# Reading the interface between MamR and a helical minibinder

An arginine projects from a helix of the magnetosome protein MamR, marking the polar end of a site whose other end is largely hydrophobic. The 92-residue minibinder examined here spans this site with two helices and a connecting loop. All structures and verdicts on binding are computed, not measured.

Target sequence: MIWTAVIKGSALMTFVQGAMALVDKVFGEEILPHRIYSSGEAAQLLGMERLQVLEMVRAGTIKAKKVGDNYRILGSNLVEYMNR

Starting binder: SERARITRKLRAAERRFARLRRQFIAAVAEHRRLVAQDRAIEDRSTSRGDHRRIRSLGRQLKRVRRRILRLAAQIIATAARILGYEAQLAAL

Modelled complex:
């Protein structure tokens, strides 16, 4: 019983810690200045519609680089926009 | 008995944890699927159909994000209850 409880508690906490880490990674509000973001990711981070982000990128309000058919938005440019 | 009562509560909490775990894993998978669908629509698209799809995906992503956060909170709370019941049984 005690040995089983210790083993079960460890596995339980491992899953809990993994779930918390996943939530922080996927849904964290922190913008990493060196990370490259998609228009969809930027929209979620800024609390904006993806189409609004695209309008701002095209207007130059949010700095981005177009690679093929999609924009790549550096995190420092998102921070710069937020601090404007 | 007290032991039997606590054991029944522990088993119930374990069943709830198993359900929450499955729901969390499914919600994470749904989130990944929605992100992939969103990325499949190119930034240059001007189609009204694609724009409606982008807005719909945005709403779905927001709902799934809230659900994942809620499930994570419930998982943490249920794990705490399991550990508490195990401690009570060990004290008997």

Each trial mutates the incumbent, the best design so far, and is judged against it.

## Trial 1

What happens to MamR binding when the binder carries Arg55Tyr and Glu86Gln?

Result: Predicted binding deteriorates, and both mutations are dropped. On helix 2, Tyr55 keeps the arginine's contact with target Leu51 and adds a hydrogen bond to target Glu49. Gln86, however, gives up a salt bridge to target Lys8, which also loses its pairing with binder Glu14. The lost charge pairs may outweigh the gain, though neither mutation is tested alone.

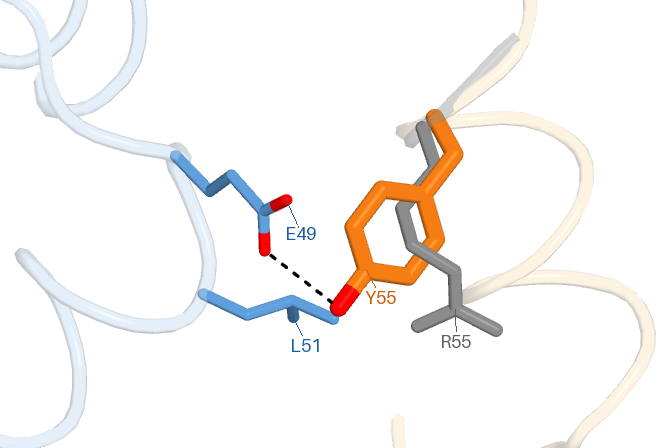
Arg55Tyr beside target Glu49 and Leu51, with the old side chain gray, the new one orange and target residues blue. Dashes in these pictures mark polar contacts in a single prediction; the description keeps to bonds found in a majority of the models.

## Trial 2

Is Arg44Ser a neutral change as far as binding goes?

Result: No, it is predicted to be beneficial, and Ser44 joins the incumbent. In the binder's loop, arginine forms a salt bridge and a backbone-to-backbone hydrogen bond with target Asp69. Serine keeps the backbone link and replaces the bridge with hydrogen bonds to that aspartate's side chain and backbone. A short hydroxyl group may suit these close quarters better than a long, flexible cation.

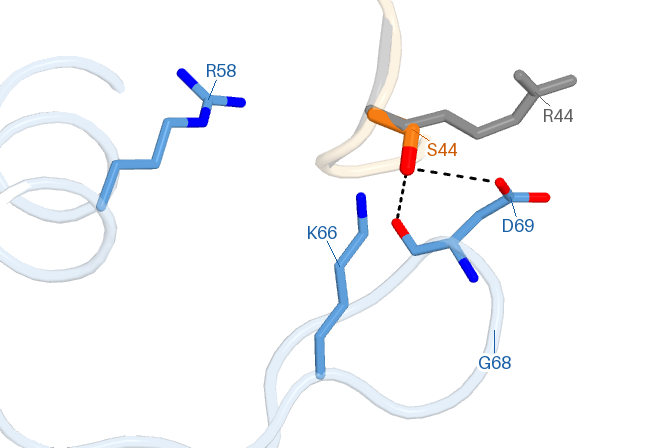
Arg44Ser with target Arg58, Lys66, Gly68 and Asp69.

## Trial 3

Do Asp38Gln and Ile76Met leave binding unchanged?

Result: No, computed binding drops steeply, and the incumbent stays. Asp38, on helix 1, holds target Arg50 through a salt bridge and a backbone hydrogen bond, while Ile76, on helix 2, rests against target Met20. The variant cannot be placed reliably on MamR, so its contacts are unknown. Losing the negative charge is a plausible cause, but the methionine may contribute.

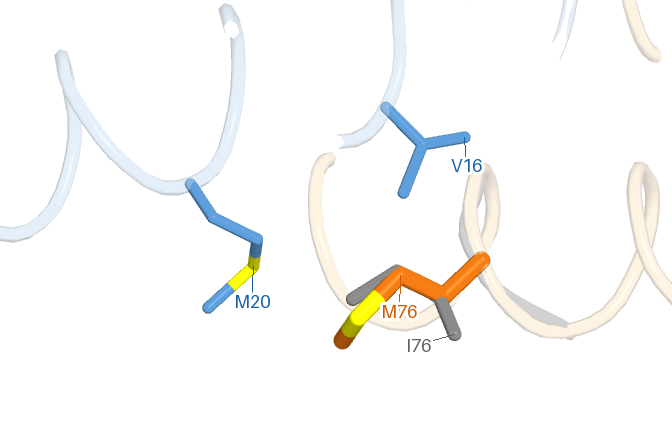
Ile76Met near target Val16 and Met20, with the old binder laid onto the new pose.

## Trial 4

Is the variant with Glu14Ile and Leu83Phe an improvement over the incumbent?

Result: No, it is predicted to be on par and is set aside. On helix 1, Ile14 loses the salt bridge to target Lys8 and finds no lasting partner. On helix 2, Phe83 retains the leucine's contact with target Leu12 and also reaches Met13. The effects may cancel, or both may be small.

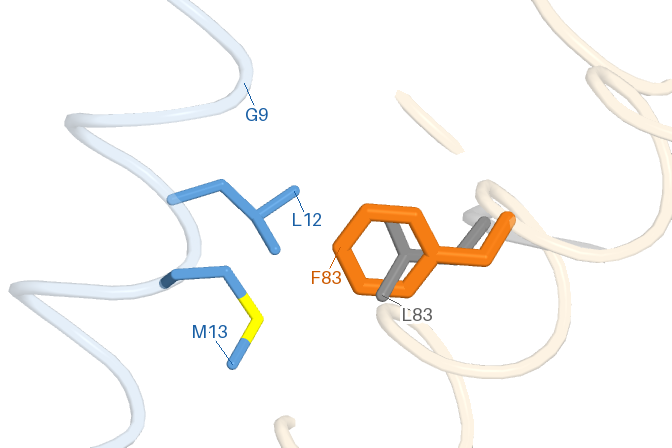
Leu83Phe with target Gly9, Leu12 and Met13.

## Trial 5

How does binding respond when the binder carries Glu14Trp and Ala79Phe?

Result: It is expected to stay level, so neither is kept. Trp14 trades the salt bridge with target Lys8 for packing against Leu12 and Phe15. Phe79, on helix 2, covers target Met13 and Val16 as well as the Leu12 that alanine touches. Meanwhile, binder Arg21 and Ile75 lose contact with target Phe15, so the rings seem to redistribute packing without improving it.

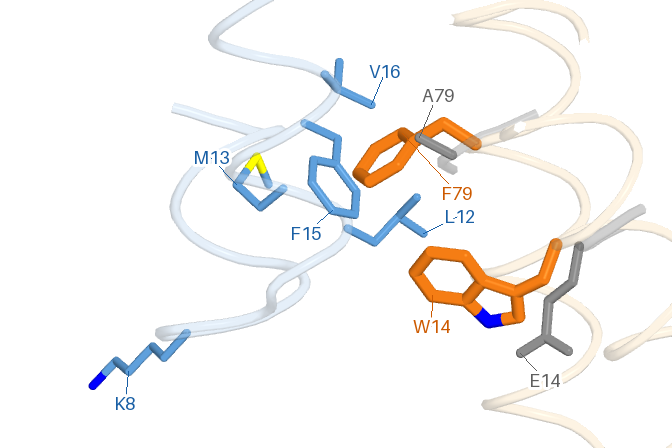
Ala79Phe and Glu14Trp among target Lys8, Leu12, Met13, Phe15 and Val16.

## Trial 6

Is Asp38Tyr neutral for binding?

Result: No, it is predicted to be severely detrimental and is rejected. The aspartate's salt bridge to target Arg50 is no longer possible, and no dependable bound arrangement emerges. This lone mutation ties the loss to binder position 38, where a bulky, uncharged ring presumably cannot stand in for a compact carboxylate.

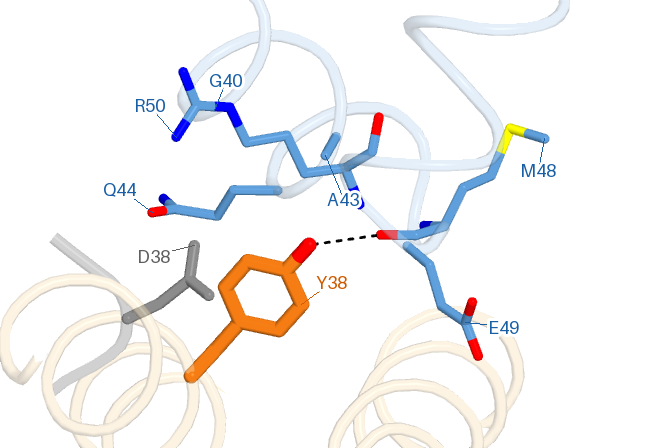
Asp38Tyr with target Gly40, Ala43, Gln44, Met48, Glu49 and Arg50.

## Trial 7

Is binding unchanged by Arg21Tyr and Leu83Val?

Result: Yes, modelled binding is about the same, and the incumbent stands. Tyr21, on helix 1, lies against target Phe15 as arginine does and adds a hydrogen bond to its backbone. The shorter Val83 lets go of target Leu12 and only grazes Ile7 and Ser10. The new bond may offset the thinner packing.

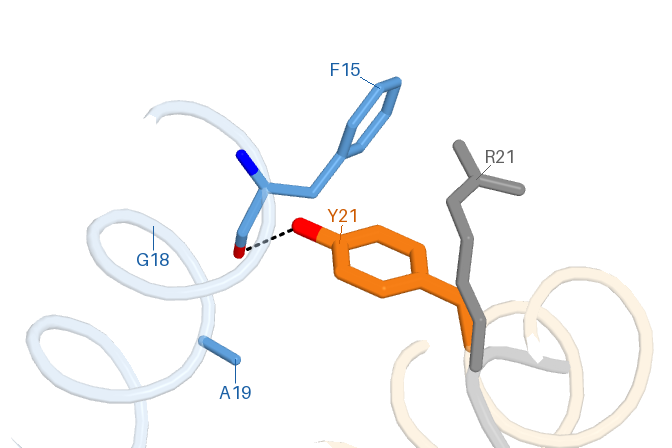
Arg21Tyr with target Phe15, Gly18 and Ala19.

## Trial 8

Does the variant with His31Arg and His51Leu improve on the incumbent?

Result: No, its predicted binding is comparable, and it is not adopted. On helix 1, His31 only brushes target Val26, whereas Arg31 leans on Phe27. On helix 2, binder position 51 touches the target's own Leu51 as either histidine or leucine. A salt bridge also appears between binder Lys62 and target Glu49, without evident net benefit.

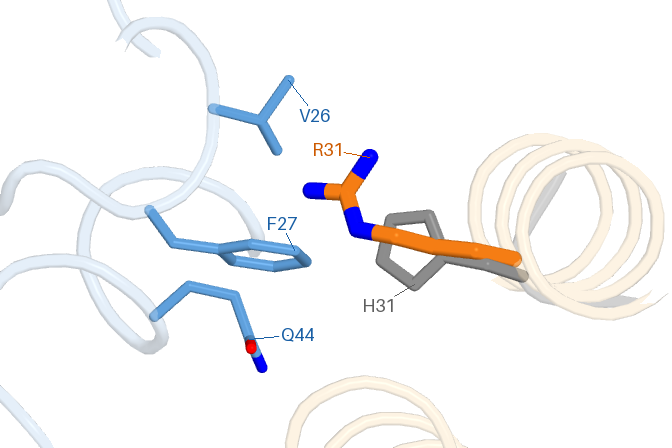
His31Arg with target Val26, Phe27 and Gln44.

## Trial 9

What becomes of binding with His31Ile and Asp38Asn?

Result: It deteriorates sharply in the prediction, and both are discarded. The complex is too uncertain to show new contacts. His31 has only a glancing contact with target Val26 to lose, whereas Asp38 has its salt bridge to target Arg50. Asparagine nearly matches aspartate in size, which suggests that charge matters here, although an effect of Ile31 cannot be excluded.

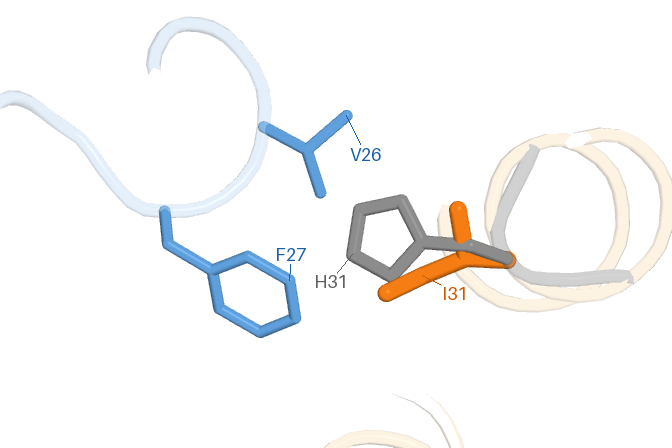
His31Ile near target Val26 and Phe27, with the old binder superimposed on the new pose.

## Trial 10

Are Glu14Gln and His51Leu neutral as a pair?

Result: Yes, they are computed to be neutral, and neither is carried forward. Gln14 loses the salt bridge to target Lys8, and the new leucine only skims target Leu51, where histidine packs against it. Isoleucine, tryptophan and glutamine variants have now all held level, suggesting that binder Glu14 is dispensable.

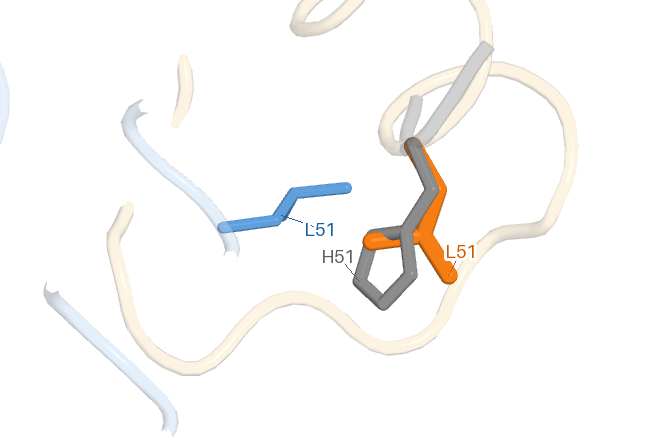
Binder mutation His51Leu beside target Leu51.

## Trial 11

Do Glu42Arg and Arg55Tyr leave binding where it is?

Result: No, predicted binding falls a long way, and the pair is rejected. In the incumbent, loop residue Glu42 sits near the like-charged target Asp69, and Arg55 lies against target Leu51. Reversing the charge at 42 looks attractive, yet the variant has no trustworthy placement, so contacts cannot explain the result. Tyr55 features in two setbacks but is never isolated.

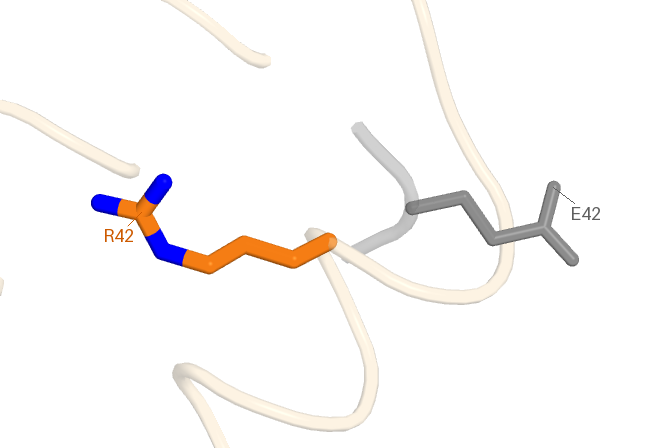
Glu42Arg, with the old binder laid onto the new pose and no target residue near enough to draw.

## Trial 12

Is the variant with Arg21Lys and Ala72Leu better than the incumbent at binding MamR?

Result: Yes, it is a predicted improvement and becomes the incumbent. On helix 2, Ala72 scarcely reaches target Val23, but leucine settles against Ala19, Met20 and Val23. Lys21 preserves the arginine's contact with target Phe15. Filling a hydrophobic gap is the likelier explanation, though the two mutations cannot be credited separately.

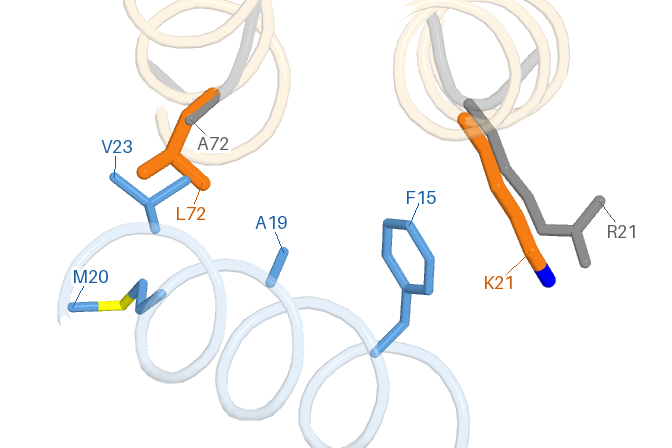
Ala72Leu and Arg21Lys with target Phe15, Ala19, Met20 and Val23.

## Trial 13

What happens to binding when the binder takes on Glu42Pro and Arg65Lys?

Result: Binding is predicted to improve, and both are kept. Pro42 still touches target Asp69 but no longer sets a negative charge beside it. On helix 2, Lys65 rests on target Phe27 just as arginine does. Relief of repulsion, perhaps with a stiffer loop, could account for the gain, although the lysine may share in it.

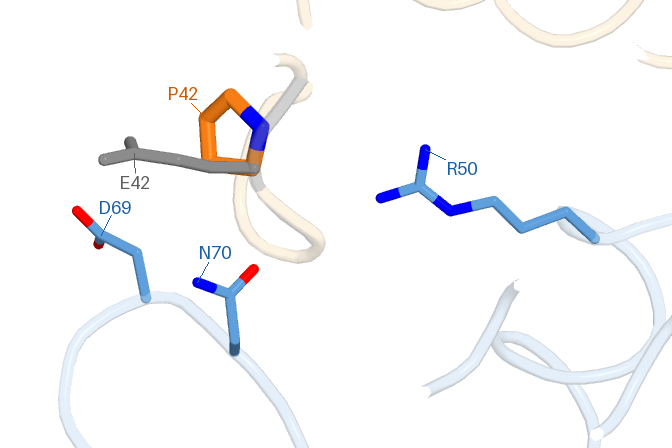
Glu42Pro with target Arg50, Asp69 and Asn70.

## Trial 14

Is the combination of Arg39Asp and Ile76Lys neutral for binding?

Result: Yes, it is modelled as neutral, so the incumbent remains. On helix 1, Asp39 forfeits a salt bridge to target Glu41 and makes only faint contact with Ser38. Lys76 keeps the isoleucine's contact with target Met20, presumably through its hydrocarbon stem. New links from binder Lys62 to target Glu49 and from binder Lys65 to target Gln44 may compensate.

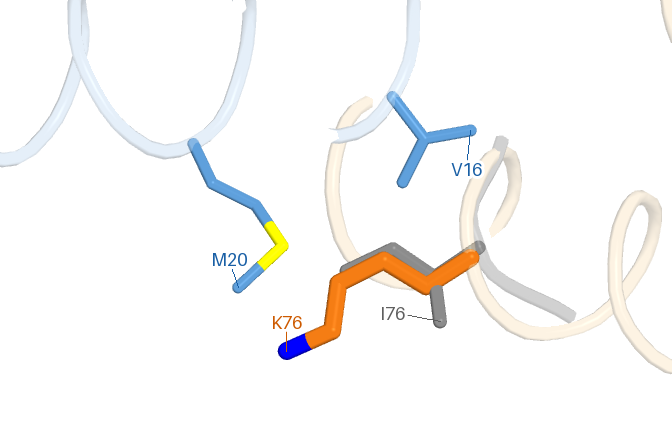
Ile76Lys with target Val16 and Met20.

## Trial 15

Does Pro42Asn leave binding unchanged?

Result: Yes, predicted binding is essentially unchanged, and proline stays. Asparagine maintains the contact with target Asp69 and adds a hydrogen bond to Asn70. Two uncharged residues thus fare alike, hinting that proline's rigidity is not essential here.

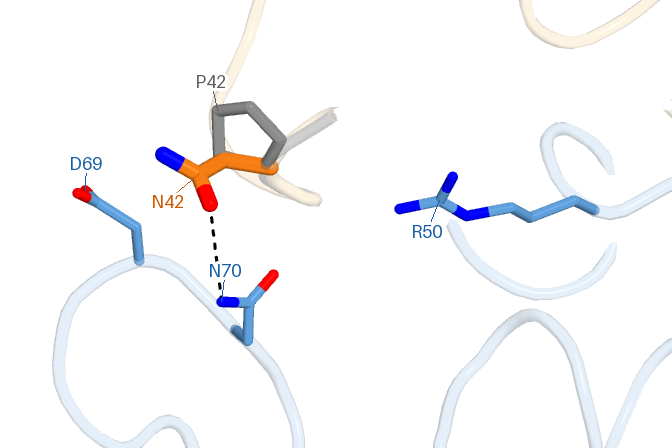
Pro42Asn with target Arg50, Asp69 and Asn70.

## Which design ranks highest?

The incumbent from trial 13 is the best overall, with predicted binding far better than that of the start. It carries Arg21Lys, Glu42Pro, Arg44Ser, Arg65Lys and Ala72Leu, and its interface is modelled with confidence.

Final binder: SERARITRKLRAAERRFARLKRQFIAAVAEHRRLVAQDRAIPDSSTSRGDHRRIRSLGRQLKRVKRRILRLLAQIIATAARILGYEAQLAAL

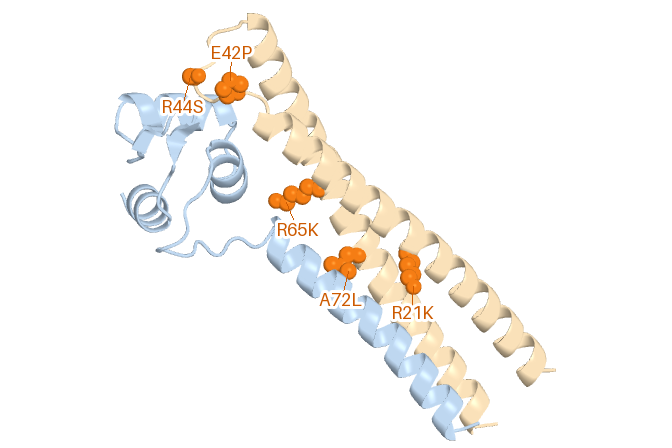
The final complex, with MamR pale blue, the binder pale orange and side chains that differ from the start as orange spheres.

## What does MamR want from a binder?

At the polar end, the predictions favor aspartate at binder position 38, facing target Arg50. Binder Asp43, never varied, pairs with the same arginine and hydrogen-bonds to target Ser39 and the stretch from Asp69 to Tyr71. Beside target Asp69, the preferred binder loop has an uncharged residue at 42 and a small hydrogen-bonding serine at 44.

Along the target's hydrophobic helix, from Leu12 to Phe27, the packing comes largely from binder Phe17, Phe24, Val28 and the nonpolar face of helix 2. The best-ranked designs put leucine at 72, while larger aromatic residues at 14, 79 and 83 bring no net gain in the combinations tried.

Above all, the predictions argue against removing the carboxylate at binder position 38. They also disfavor Arg55Tyr combined with either Glu42Arg or Glu86Gln.